Researcher: A leucine on one of the target's helices sits beneath several binder side chains at once. The target is a DNA-binding protein from Enterobacterales, and the binder is a nanobody.

Target sequence: MARNARRATTPPEIRDLPGDYPFGDRVSESLADYAKRTGLTLKAVQHRADDGRLPIIQTRPRAKREVNLLAIYMNARYKAERFVESMN

Starting nanobody: EVQLQASGGGFVQPGGSLRLSCAASGAISSNDIMGWFRQAPGKEREFVSAINWGGGTTHYYADSVKGRFTISRDNSKNTVYLQMNSLRAEDTATYYCAWFKSLGGGVYTLYWGQGTQVTVSS

Modeller: That is target Leu70, numbering each chain sequentially rather than by an antibody scheme. All structures and outcomes here are computer predictions, not laboratory measurements. Each variant is compared with the template, the best design so far.

Researcher: What does Ile33Phe + Thr109Ser do to the nanobody?

Modeller: Predicted affinity falls sharply, and no reliable pose emerges. In the template, CDR1's Ile33 rests on target Leu70, Ala71 and Met74, while CDR3's Thr109 hydrogen-bonds to the backbone of target Gln58. A ring may crowd the helix, though serine's missing methyl could also matter.

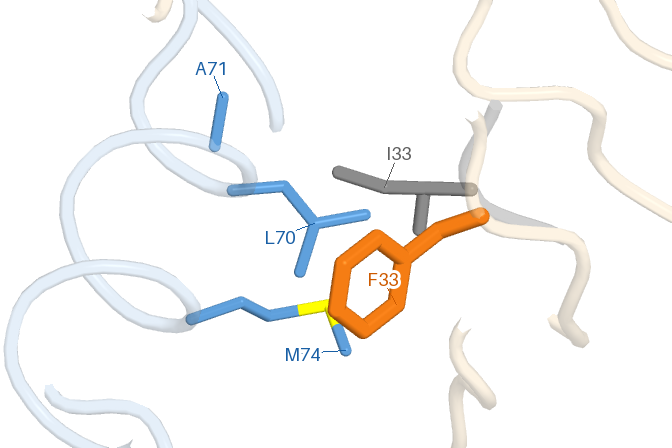
Ile33Phe overlaid on the template's pose near Leu70, Ala71 and Met74, with the old side chain gray, the new one orange and target residues blue. In every panel, a dashed line is a polar contact in that particular model; the discussion ignores those that don't recur across predictions.

Researcher: And Asn52Arg + Gly105Ala?

Modeller: Predicted affinity falls steeply, leaving the pose uncertain. Asn52 in CDR2 only grazes target Met74, as Gly105 in CDR3 does target Gly52. Such light contacts don't explain the loss.

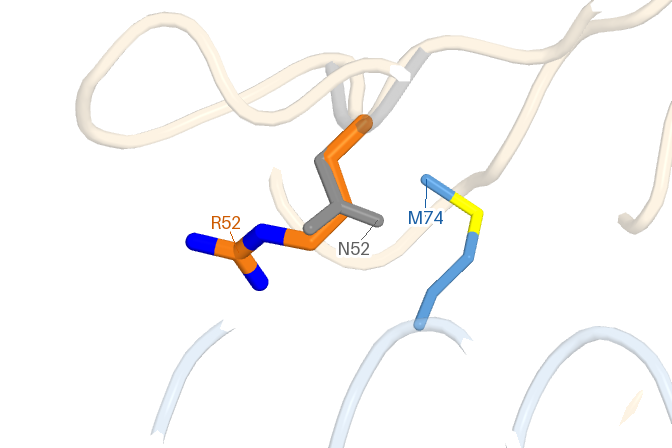
Asn52Arg on the template's pose, beside target Met74.

Researcher: What about Val107Leu + Tyr108Arg?

Modeller: There is a large fall in predicted affinity, with no dependable pose. Binder Val107 lies against target Ile56. Tyr108 covers target Pro55, Asn68 and Ala71, and its backbone pairs with Ile56 and Gln58 in a target strand. Arginine's charge may suit that mostly nonpolar patch poorly.

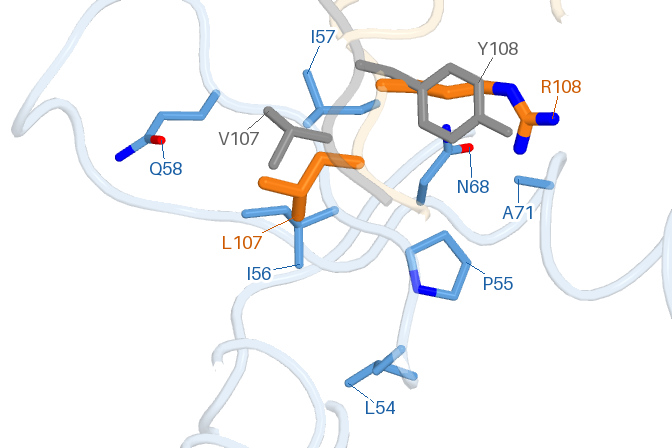
Val107Leu + Tyr108Arg on the template's pose, around target Pro55, Ile56 and Ala71.

Researcher: How does Ala50Ser + Phe100Tyr fare?

Modeller: Predicted affinity falls heavily, and the placement becomes unclear. CDR2's Ala50 touches target Leu70 and Met74, and CDR3's Phe100 nestles among target Val27, Ile57, Asn68 and Leu70. Each change adds a hydroxyl to greasy surroundings, where it may lack a partner.

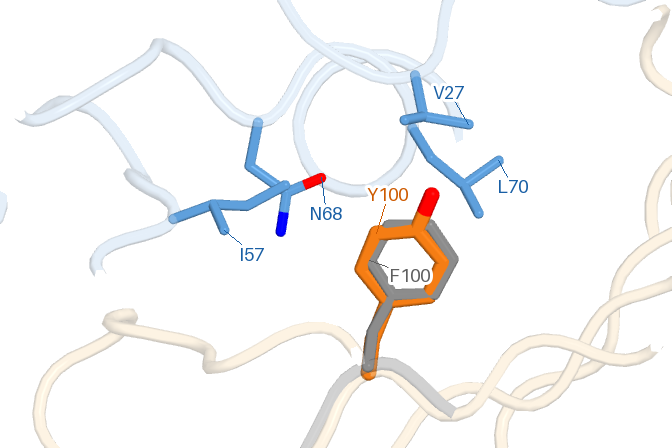
Phe100Tyr on the template's pose, among target Val27, Ile57, Asn68 and Leu70.

Researcher: Asn52Tyr + Val107Leu?

Modeller: Predicted affinity falls far, without a credible pose. Both side chains grow, one near target Met74 and one against target Ile56. Leu107 now features in two large losses, so it may fit badly, but it never appears alone.

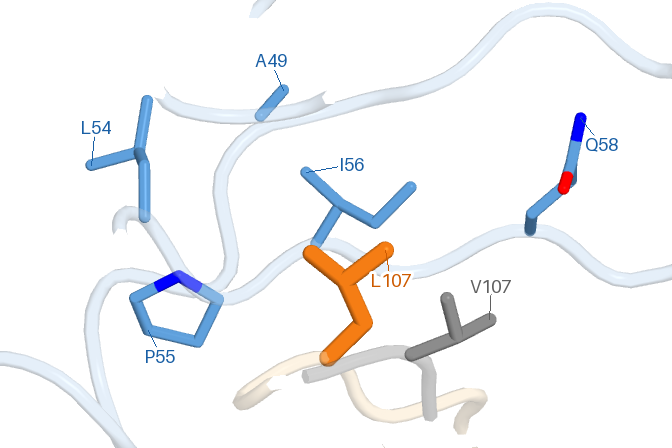
Val107Leu on the template's pose, near target Pro55, Ile56 and Gln58.

Researcher: What happens with Gly105Pro + Thr109Val?

Modeller: The variant shows a steep fall in predicted affinity and no settled pose. Proline restricts the backbone near target Gly52, possibly distorting CDR3. Valine keeps threonine's shape but lacks its hydroxyl, the likely link to target Gln58.

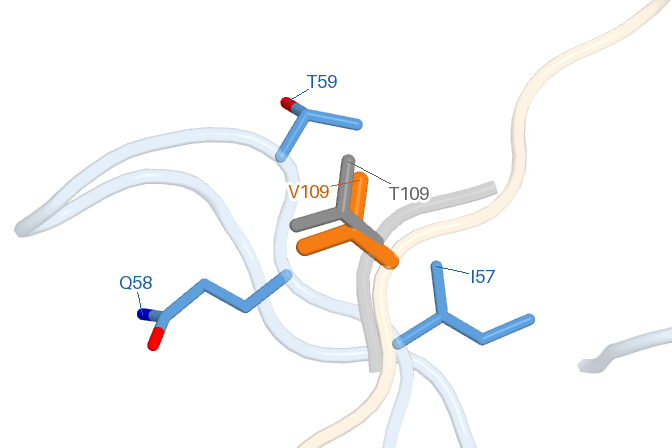
Thr109Val on the template's pose, beside target Ile57, Gln58 and Thr59.

Researcher: And Tyr108Leu + Leu110Ile?

Modeller: Predicted affinity falls sharply, and the pose is unresolved. Leucine offers target Pro55 and Ala71 no flat ring, while isoleucine moves the branch in the side chain resting on target Ile57. Both stay hydrophobic, so shape may matter here.

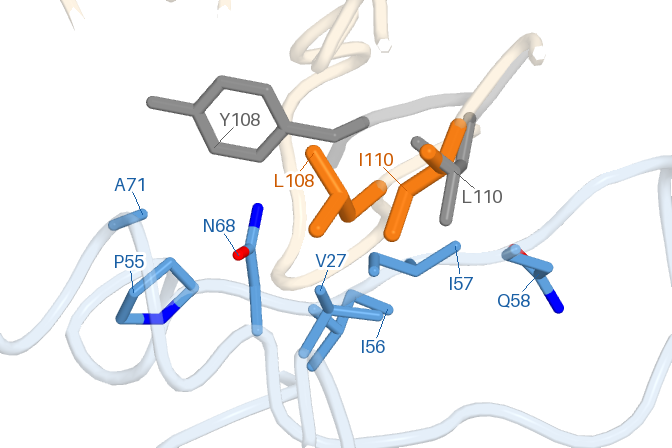
Tyr108Leu + Leu110Ile on the template's pose, along target Pro55, Ile57 and Ala71.

Researcher: What about Thr58Asn + Tyr108Trp?

Modeller: Predicted affinity falls, plainly but not drastically. In CDR2, Asn58 meets target Tyr78 as threonine does. Trp108 keeps both backbone bonds and the Asn68 and Ala71 contacts, but trades target Pro55 for Ile57. Binder Lys66 also approaches target Arg77, a like charge that may contribute to the loss.

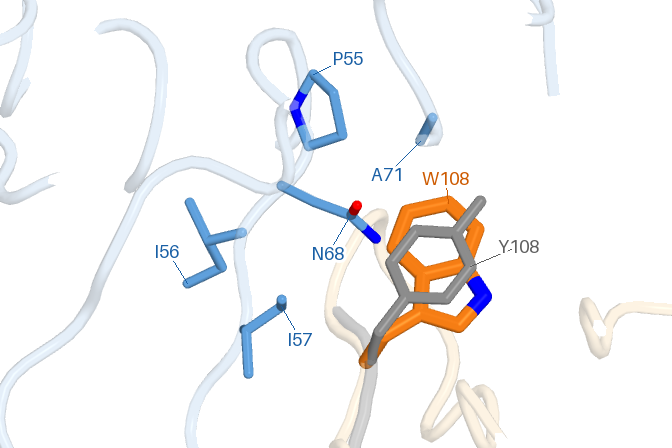
Tyr108Trp among target Pro55, Ile56, Ile57, Asn68 and Ala71.

Researcher: Gly56Met + Phe100Ser?

Modeller: A large fall in predicted affinity follows, with no trustworthy pose. CDR2's Gly56 merely brushes target Tyr78. Losing the Phe100 ring seems the likelier cause, since serine cannot fill the space between target Val27, Ile57 and Leu70.

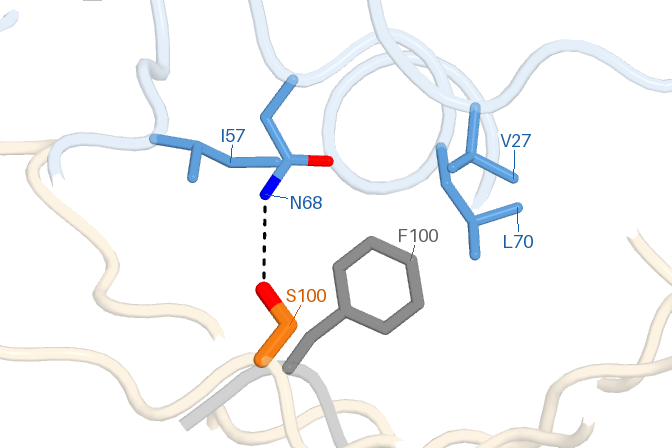
Phe100Ser with target Val27, Ile57, Asn68 and Leu70.

Researcher: How about Thr58Lys + Tyr108Asn?

Modeller: Predicted affinity falls heavily, and the pose is doubtful. Lysine brings a long, charged side chain toward target Tyr78, while asparagine probably covers little of Pro55 and Ala71. Either could be responsible.

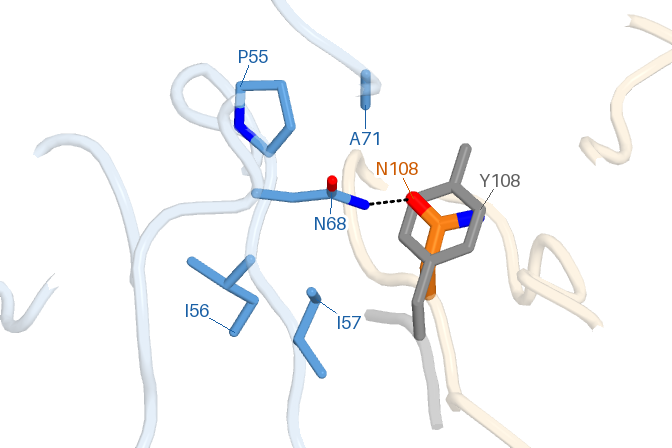
Tyr108Asn near target Pro55, Asn68 and Ala71.

Researcher: And Asn31Ser + Leu110Arg?

Modeller: Here predicted affinity falls steeply, with no clear placement. CDR1's Asn31 has no lasting target contact, so suspicion leans toward arginine, which puts a charge where leucine meets nonpolar target Ile57.

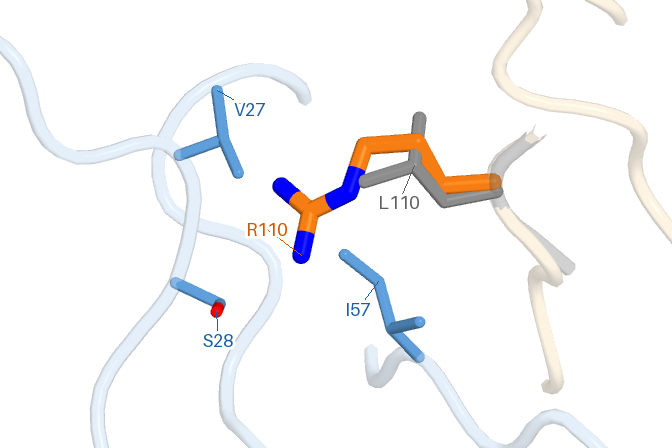
Leu110Arg on the template's pose, near target Val27, Ser28 and Ile57.

Researcher: What does Ala50Ser + Tyr108Gln give?

Modeller: It gives a sharp fall in predicted affinity and no reliable pose. Serine adds polarity beside target Leu70 and Met74, and glutamine removes the ring over Pro55 and Ala71. Both probably weaken hydrophobic packing.

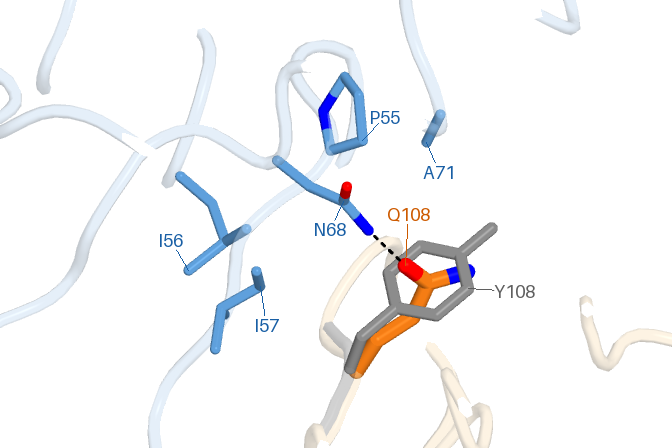
Tyr108Gln beside target Pro55, Ile56 and Ala71.

Researcher: Val107Ala + Leu110Asn?

Modeller: Predicted affinity falls far, although a pose remains. Ala107 touches target Gly52 instead of Ile56. Asn110 still meets target Ile57 and adds a hydrogen bond to the Gln58 backbone, but binder Thr58 and Tyr60 lose target Tyr78 and Arg77, respectively. The new bond apparently cannot repay the lost packing.

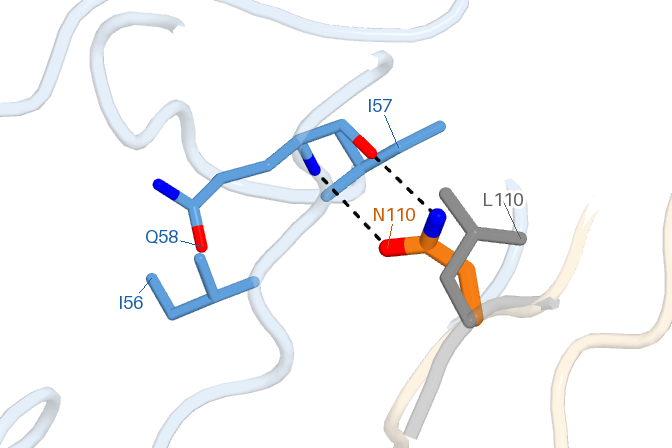
Leu110Asn by target Ile56, Ile57 and Gln58, with the old binder laid onto the new pose.

Researcher: What about Gly54Lys + Thr58Gly?

Modeller: Predicted affinity rises, and this variant becomes the template. Position 54 in CDR2 has no stable target contact before or after. Gly58 gives up target Tyr78 and just skims Met74, while binder Thr109 gains contact with target Thr59. The contacts don't clearly explain the gain, though a smaller residue 58 may let the nanobody settle differently.

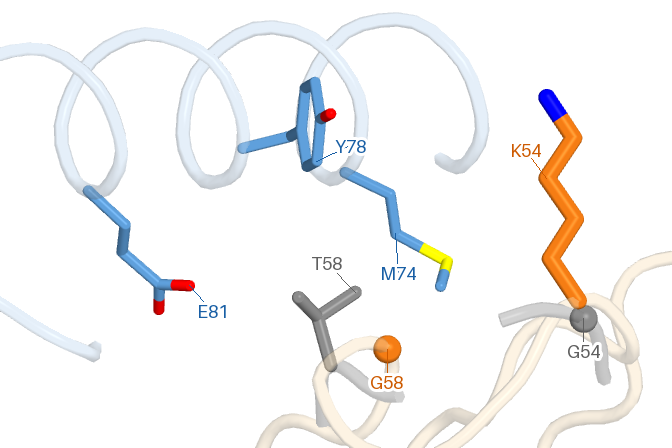
Gly54Lys + Thr58Gly near target Met74, Tyr78 and Glu81.

Researcher: On that template, Ala50Asn + Gly105Ile?

Modeller: Predicted affinity falls sharply, and no convincing pose forms. Asparagine is larger and more polar than the alanine facing target Leu70 and Met74. Isoleucine adds bulk near target Gly52, where CDR3 may need glycine's flexibility.

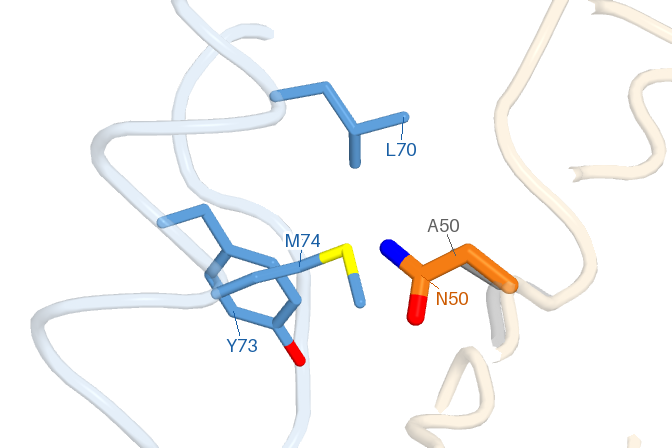
Ala50Asn on the template's pose, against target Leu70, Tyr73 and Met74.

Researcher: And Gly106Asp + Tyr108Gly?

Modeller: The fall in predicted affinity is large, and the pose is undetermined. Both binder positions form backbone hydrogen bonds to target Ile56. Aspartate adds charge beside that pairing, while glycine strips the ring from target Pro55 and Ala71 and may loosen the binder's strand.

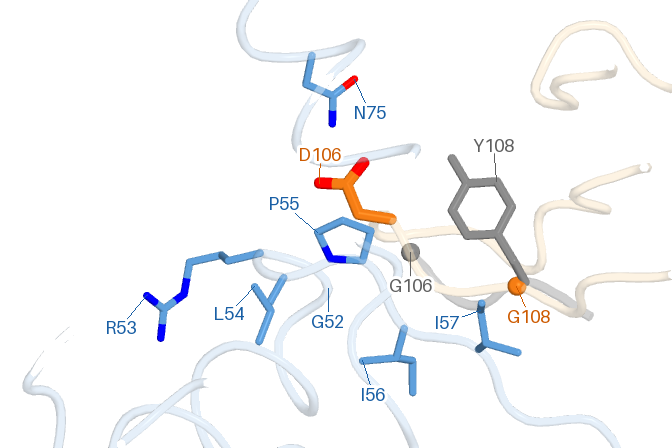
Gly106Asp + Tyr108Gly on the template's pose, along target Arg53, Leu54, Pro55 and Ile56.

Researcher: What does Thr57Gln + Gly106Leu do?

Modeller: Predicted affinity rises, so both changes join the template. In CDR2, Gln57 loses threonine's faint contact with target Glu81. Leu106 keeps the backbone bond to target Ile56 and adds packing against Arg53, Leu54 and Pro55, a plausible but unisolated source of the gain. Binder Arg45 gains a hydrogen bond to the backbone of target Asp25, while Tyr108 loses target Ala71 and Thr109 loses its bond to Gln58.

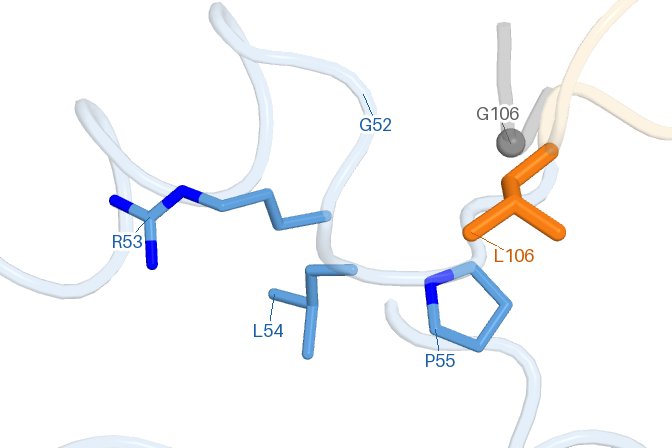
Gly106Leu against target Gly52, Arg53, Leu54 and Pro55.

Researcher: Which design is best overall?

Modeller: The one carrying Gly54Lys + Thr57Gln + Thr58Gly + Gly106Leu. Its predicted affinity exceeds the starting design's, and its modelled interface is moderately confident.

Final nanobody: EVQLQASGGGFVQPGGSLRLSCAASGAISSNDIMGWFRQAPGKEREFVSAINWKGGQGHYYADSVKGRFTISRDNSKNTVYLQMNSLRAEDTATYYCAWFKSLGGLVYTLYWGQGTQVTVSS

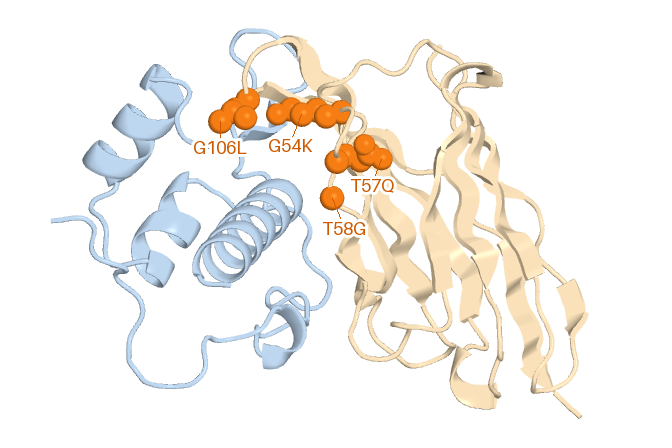
The final complex, with the target pale blue, the binder pale orange and side chains that differ from the start as orange spheres.

Researcher: So what does this target want from a binder?

Modeller: The predictions favor nonpolar cover for target Leu70 and Met74, from binder Ile33 and a small Ala50, with Phe47 and Phe100 also meeting Leu70. Phe100 reaches across to target Val27 and Ile57. They also favor CDR3 pairing with the target strand through the backbones of positions 106 and 108, with leucine at 106, valine at 107, tyrosine at 108 and leucine at 110. CDR2 accommodates Lys54, Gln57 and Gly58 at the margin.

They disfavor polar replacements at binder positions 50, 100 and 110, extra bulk at 33, 52 or 105, and every tested substitute for Tyr108, with tryptophan in the least damaging of those variants. Because all changes come in pairs, each single-position preference remains an inference.